# Side chains at the interface of a minibinder and SAG0230

The target was SAG0230, an ESAT-6-like protein from Streptococcus agalactiae serotype V. Its site was a long, mostly helical surface where hydrophobic side chains lay among polar ones.

Target sequence: MSQIKLTPEELRISAQKYTTGSQSITDVLTVLTQEQAVIDENWDGTAFDSFEAQFNELSPKITQFAQLLEDINQQLLKVADVVEQTDSDIASQINK

Starting binder, 87 residues: MKEVVRTLRELIDYLIKLLDIIDANISPEPRARIKSHSEFFLDKLGNIREMVDVMVGGSGYVPELERNVKGLEEVEEKLRKILKKVN

Co-folded model of the target and the binder:
Amino acid sequence: MSQIKLTPEELRISAQKYTTGSQSITDVLTVLTQEQAVIDENWDGTAFDSFEAQFNELSPKITQFAQLLEDINQQLLKVADVVEQTDSDIASQINK
Amino acid sequence: MKEVVRTLRELIDYLIKLLDIIDANISPEPRARIKSHSEFFLDKLGNIREMVDVMVGGSGYVPELERNVKGLEEVEEKLRKILKKVN
């Protein structure tokens, strides 16, 4: 039942959500990275060593994820441009 | 798109674990920093939630994305619990 095709405006709004989400994920990662460095300087517990290892494994995956979301933003913007141009081309043909 | 959903799940699971540790170990000295970061994360998670809502509306990934929505709600709830303790 879901809508299959979006207007250029809807596509650009969706693209904005992806790029804002990507930046928000990057902002969270930045803070987590800063806190990990503080923990490393002041803490020596075995439990935190395991948690640090989990973060170090996850961090590059999050970085790649943020880039993928930005790529989706760019793809949606390109689709919006194509849809808008197609509509314009159709209108031009009608006015001929 | 499978990779997008999986990586988001991994981030959510990490945050749940982190916040449980923070909630169990809050001390007087880092309260201001915990408060500031918790408020910052709530703001950023709101943007991430809006992004996930777009994914749900456009993809048909309802089962896996519904789990991610619930996970984000859990993270937000844990953050609000921590904020009540540090205020």
């Amino acid at each position: 039942m879901s809508q299959i095709k979006l207007t250029p405006e809807e596509l650009r709004i969706s693209a904005q959500k992806y790029t804002t989400g990507s930046q928000s994920i990057t902002d969270v990662l930045t803070v987590l990275t800063q806190e990990q460095a503080v923990i490393d300087e002041n803490w020596d517990g075995t439990a935190f060593d395991s948690f640090e290892a989990q973060f170090n494994e996850l961090s590059p995956k999050i970085t790649q994820f943020a880039q993928l979301l930005e790529d989706i933003n760019q793809q949606l913007l390109k689709v919006a441009d194509v849809v808008e141009q197609t509509d314009s081309d159709i209108a031009s043909q009608i006015n001929k | 798109m499978k990779e997008v959903v999986r990586t988001l799940r991994e981030l959510i699971d990490y945050l749940i674990k982190l916040l449980d540790i923070i909630d169990a170990n809050i001390s007087p000295e880092p309260r201001a920093r915990i408060k500031s970061h918790s408020e910052f994360f709530l703001d950023k998670l709101g943007n991430i939630r809006e992004m996930v809502d777009v994914m749900v509306g456009g993809s048909g990934y309802v089962p896996e994305l519904e789990r991610n929505v619930k996970g984000l709600e859990e993270v937000e709830e844990k953050l609000r619990k921590i904020l009540k303790k540090v205020n």

All structures and outcomes were computed, and none was tested experimentally. Each design carried substitutions in the best binder so far, the incumbent, and was compared with it.

## The ends of the interface

The first design changed Val4 and Met51 to Ala. Val4, in helix 1, had touched target Phe65 and Leu68, and Met51, in helix 2, target Lys17, Tyr18, Gly21 and Leu69. The design ranked lower. Ala4 reached only target Phe65 and Ala51 only target Tyr18, so lost packing at either position could have been responsible.

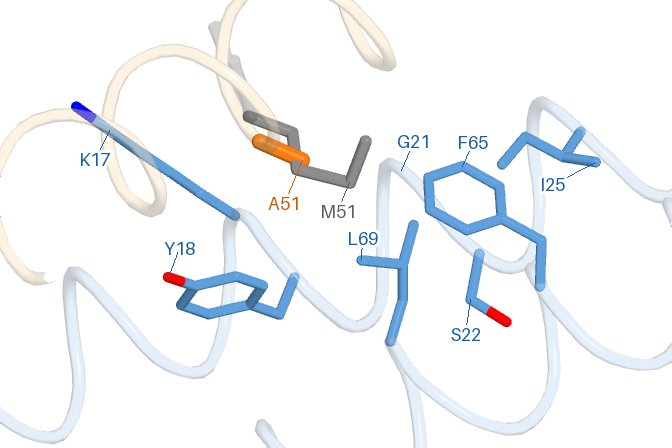
Met51 to Ala, with the old side chain gray, the new one orange and target residues, including Tyr18 and Leu69, blue. Throughout, dashed lines are the polar contacts of just the one model drawn; the description keeps to bonds found in a majority of the models.

Next came Leu18 to Phe and Asn25 to Arg, both in helix 1. Leu18 had rested on target Phe51, while Asn25 had no lasting partner. The modelled interface improved, and this became the incumbent. Phe18 added target Leu32, Glu35 and Ile39, and Arg25 lay against target Phe48 and the loop residue Trp43. Both larger side chains plausibly covered unused surface, though their contributions could not be separated.

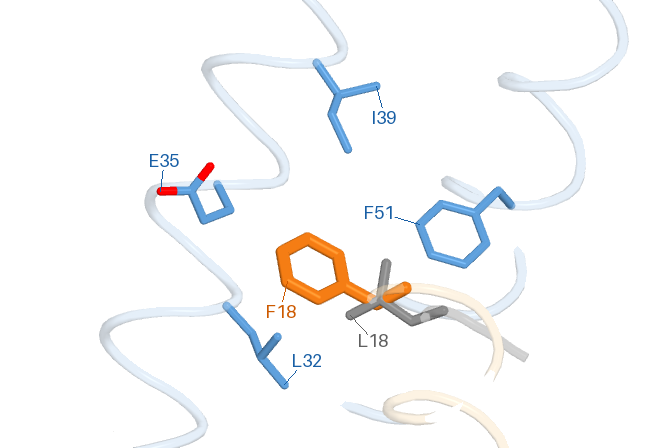
Leu18 to Phe, with target Leu32, Glu35, Ile39 and Phe51.

Phe18 to Ile revisited that patch, together with Asn47 to Leu in helix 2, where Asn47 had touched target Thr20 and hydrogen-bonded to target Ser24. Predicted binding was reduced. Ile18 fell short of target Glu35, and Leu47 could not make the hydrogen bond; either loss may have mattered.

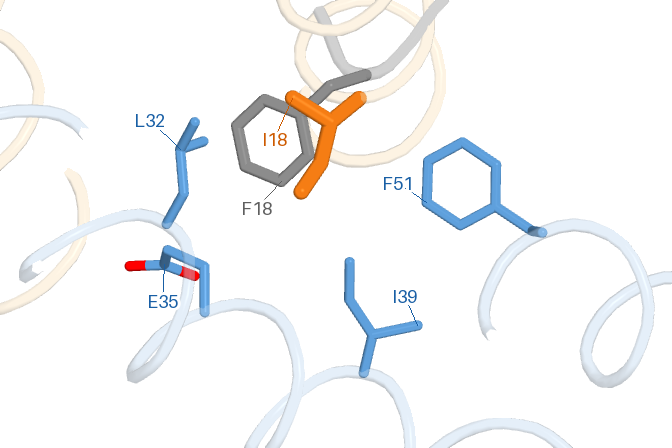
Phe18 to Ile, with target Leu32, Glu35, Ile39 and Phe51.

Val4 to Asn, beside target Phe65 and Leu68, was paired with Met55 to Val, where helix 2 met target Tyr18. This design was predicted to bind more weakly. Both positions kept their neighbours, but a polar amide may have suited that hydrophobic surface poorly, or the shorter valine may have packed less well.

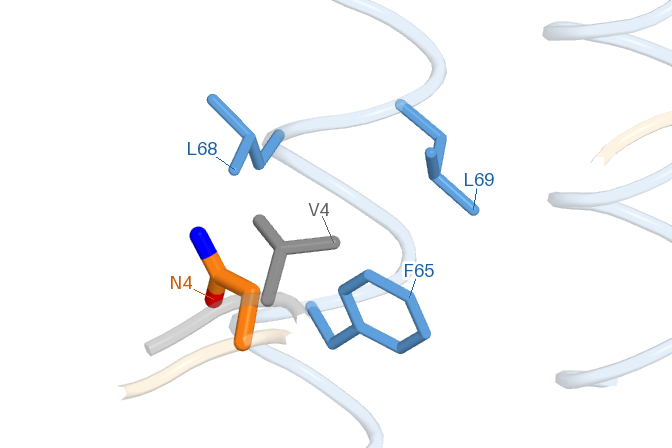
Val4 to Asn, with target Phe65, Leu68 and Leu69.

## Along helix 2

His37 to Lys came with Phe41 to Ile. The histidine had touched target Val31 and hydrogen-bonded to target Glu35, and the phenylalanine had covered target Val28, Val31 and Leu32. The ranking hardly moved. Both replacements kept target Val31, and Lys37 hydrogen-bonded to target Gln34 instead, suggesting an adaptable stretch.

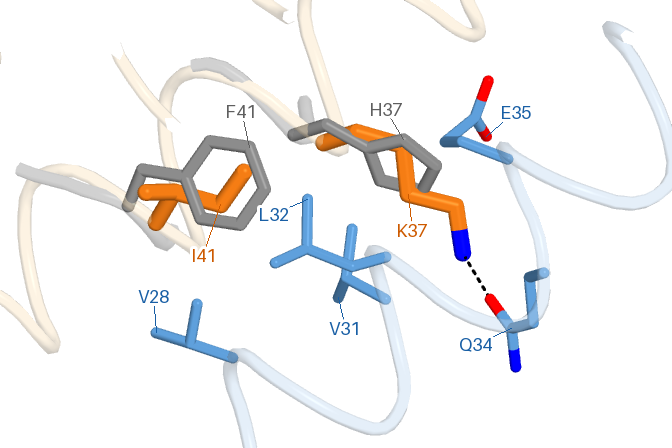
His37 to Lys and Phe41 to Ile, with target Val28, Val31, Leu32, Gln34 and Glu35.

Val54, which sat against target Ser14, Lys17 and Tyr18, was changed to Gly, and Val75, away from the target in helix 3, to Ala. The modelled interaction got weaker. Gly54 held no persistent contact, and glycine also tends to destabilize helices, although Ala75 could have affected the binder's own fold.

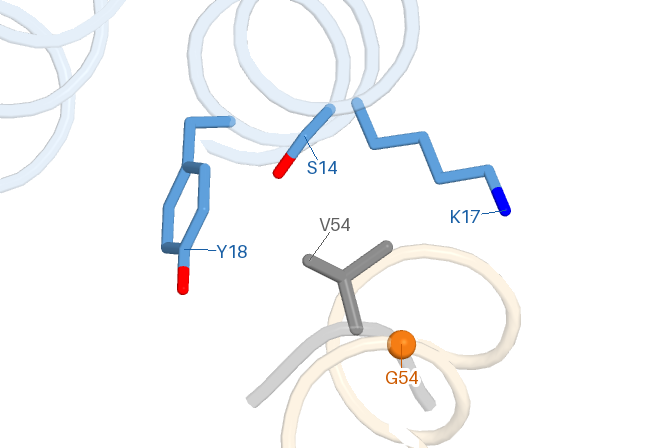
Val54 to Gly, with target Ser14, Lys17 and Tyr18.

Leu15 to Phe, at a helix 1 contact with target Val28 and Leu32, accompanied Met51 to Leu, in the patch around target Tyr18. Predicted binding was essentially unchanged. Phe15 kept the same partners, and Leu51 retained target Tyr18, Gly21 and Leu69, probably preserving enough hydrophobic bulk.

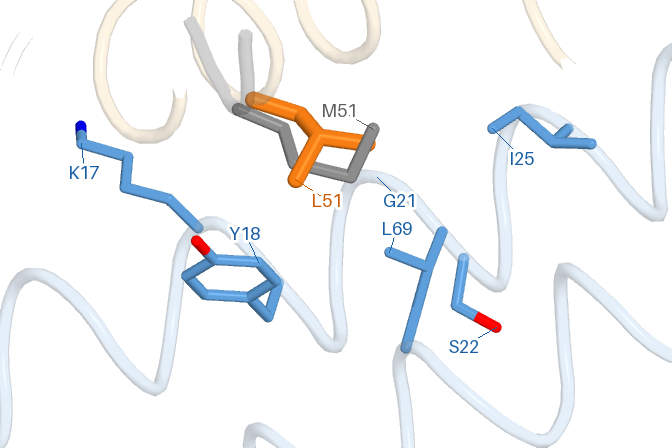
Met51 to Leu, with target Lys17, Tyr18, Gly21 and Leu69.

## The middle of the interface and its edges

The binder's Lys17, in helix 1, had only grazed target Phe51 and Gln54. It went to Thr, while Gly58, without a regular partner in helix 2, went to Ala. The design ranked slightly higher, and both substitutions were kept. Thr17 settled against target Phe51; that contact or alanine's preference for helices might explain the small gain.

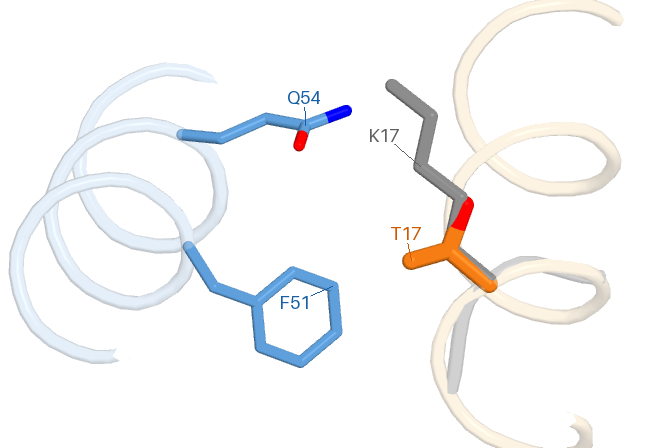
Binder Lys17 to Thr, with target Phe51 and Gln54.

His37 to Arg and Phe41 to Leu returned to the residues facing target Val28, Val31, Leu32 and Glu35. The modelled interface was about as good as before. Arg37 formed a salt bridge with target Glu35, perhaps offset by binder Glu29 approaching that same negative charge and by Leu41 missing target Leu32.

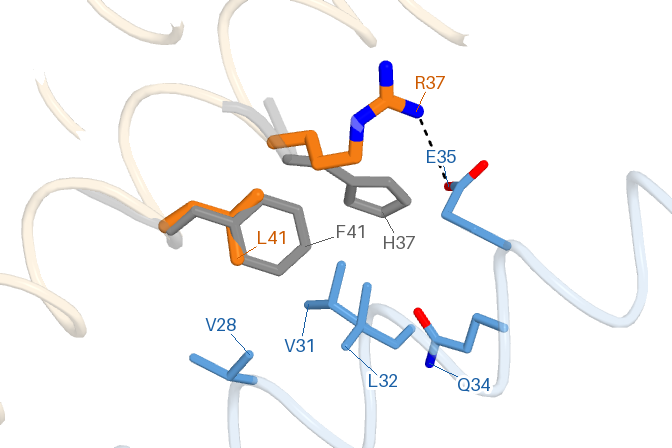
His37 to Arg and Phe41 to Leu, with target Val28, Val31, Leu32 and Glu35.

In helix 1, Leu15 and Ile22 were each shortened to Val. Leu15 had contacted target Leu32, and Ile22 had just brushed target Trp43. This design ranked about level with the incumbent. Val15 scarcely reached its partner and Val22 had none, so the original contacts probably contributed little.

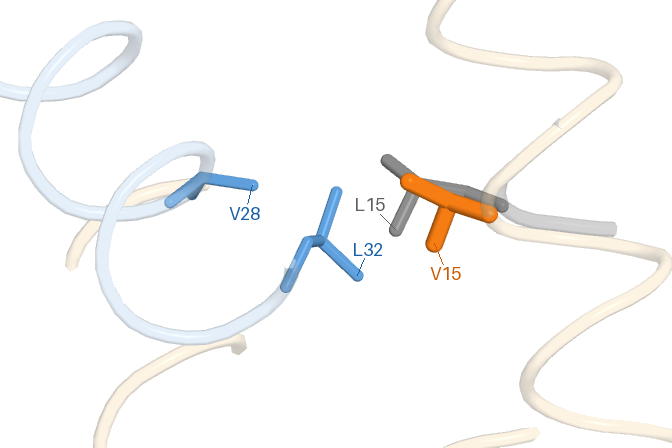
Leu15 to Val, with target Val28 and Leu32.

Tyr14 to Phe was combined with Phe41 to Ile. Tyr14, in helix 1, had lain among target Leu32, Phe51, Gln54, Phe55 and Leu58 and hydrogen-bonded to target Gln36; Phe41 had covered the patch around target Val31. Predicted binding stayed much the same. Phe14 lost the hydrogen bond but kept the packing, suggesting that the hydroxyl was dispensable, and Ile41 still met target Val28 and Val31.

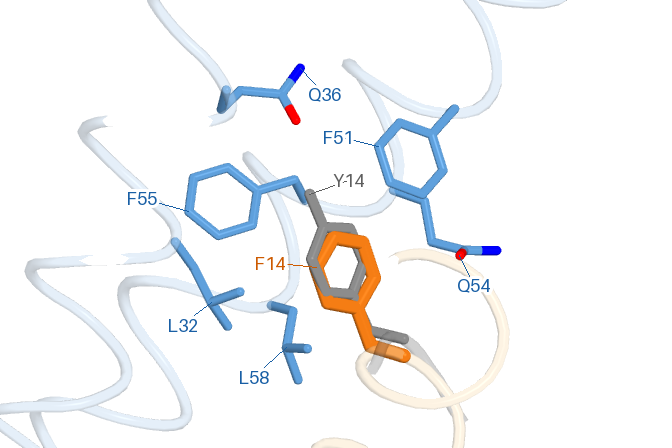
Tyr14 to Phe, with target Leu32, Gln36, Phe51, Phe55 and Leu58.

Thr17, against target Phe51, became Ile, and Phe40, in helix 2 against target Asp27 and Val31, became Tyr. There was no appreciable change in rank. Each kept its partners, so the extra atoms apparently added little.

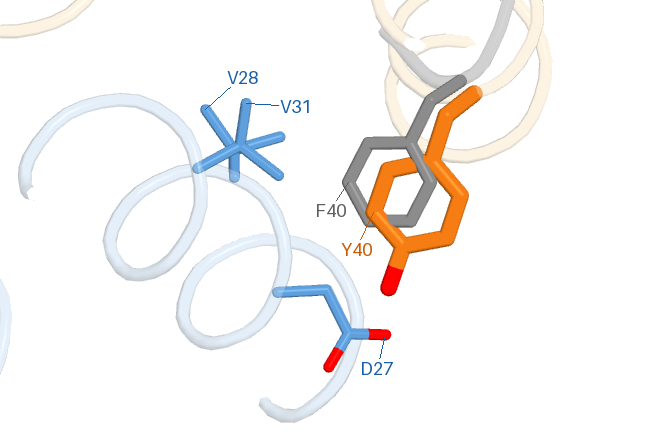
Phe40 to Tyr, with target Asp27, Val28 and Val31.

Phe40 to Val altered the same contact with target Asp27 and Val31, alongside Gly57 to Ala at a helix 2 position with no stable partner. The design was predicted to bind slightly more tightly and became the incumbent. Val40 only skimmed target Val31 and Ala57 stayed clear, so their own contacts did not explain the gain. Elsewhere, binder Leu15, Arg33 and His37 gained contacts, possibly through a small shift in fit, and alanine may have steadied the helix.

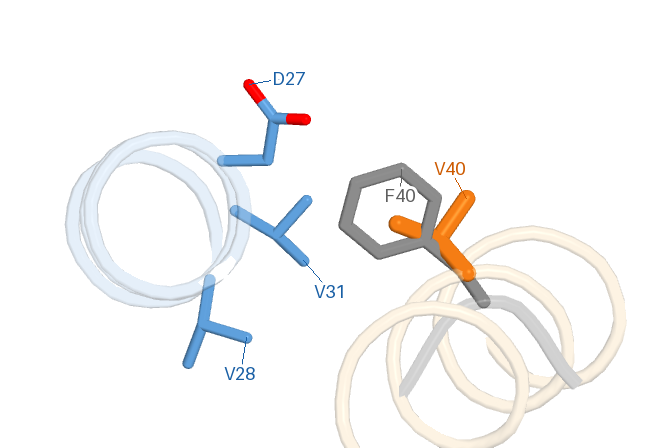
Phe40 to Val, with target Asp27, Val28 and Val31.

## Around target Tyr18 and Phe65

Val4 to Trp came with Met55 to Val. Val4 had leaned on target Phe65 and Leu68, and Met55 on target Tyr18. The modelled interaction was about as strong, and both positions kept those partners. Since Val55 was tolerated here, Asn4 looked the likelier cause of the earlier decline, although the incumbent had changed in between.

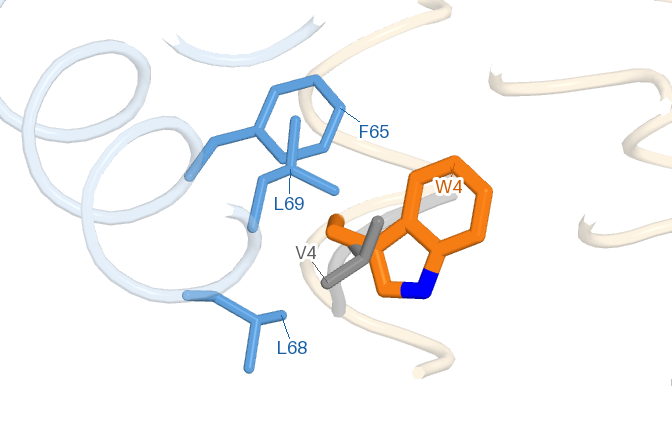
Val4 to Trp, with target Phe65, Leu68 and Leu69.

Met51, still against target Lys17, Tyr18, Gly21 and Leu69, was again changed to Ala, now with Gly71 to Ala, off the interface in helix 3. The modelled interface deteriorated. Ala51 made only glancing contacts, and binder Val4, Leu8 and Leu11 also lost packing. Both designs containing Ala51 ranked lower while Leu51 was tolerated, suggesting a need for bulk, though Ala51 was never tried alone.

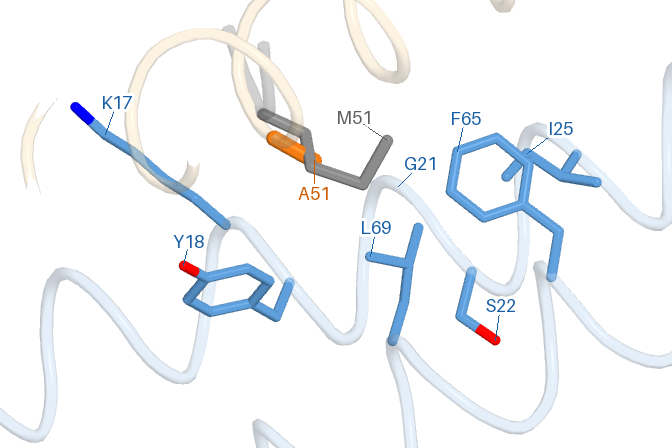
Met51 to Ala, with target Lys17, Tyr18, Gly21 and Leu69.

## The whole interface

The best design combined Lys17 to Thr, Leu18 to Phe, Asn25 to Arg, Phe40 to Val, Gly57 to Ala and Gly58 to Ala. It ranked far higher than the start, and its interface was predicted with confidence.

Final sequence: MKEVVRTLRELIDYLITFLDIIDARISPEPRARIKSHSEVFLDKLGNIREMVDVMVAASGYVPELERNVKGLEEVEEKLRKILKKVN

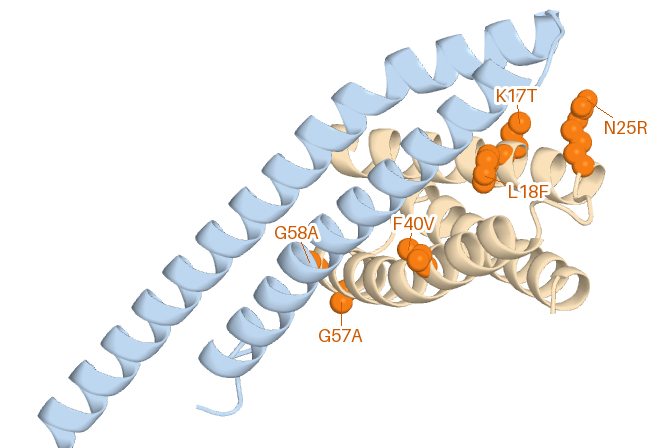
The final complex, with the target pale blue, the binder pale orange and side chains differing from the start as orange spheres.

The predictions favored hydrophobic coverage along binder helices 1 and 2, though paired substitutions left each position's role an inference. In helix 1 that meant a nonpolar residue at 4, an aromatic ring at 14, and Phe18 with Arg25, reaching target Ile39, Trp43 and Phe48. In helix 2 it meant Met or Leu at 51 and Val at 54, both against target Tyr18. Binder Glu10, Arg33, Lys44 and Glu50 formed salt bridges with target Lys61, Glu35, Asp27 and Lys17, respectively, but were never varied.

Binder positions 15, 37, 40 and 41 accepted several side chains, and extra bulk there brought no predicted benefit. The changes to avoid were those found in lower-ranked designs: a polar residue at 4, very small residues at 51 or 54, and giving up the ring at 18 together with the hydrogen bond from Asn47.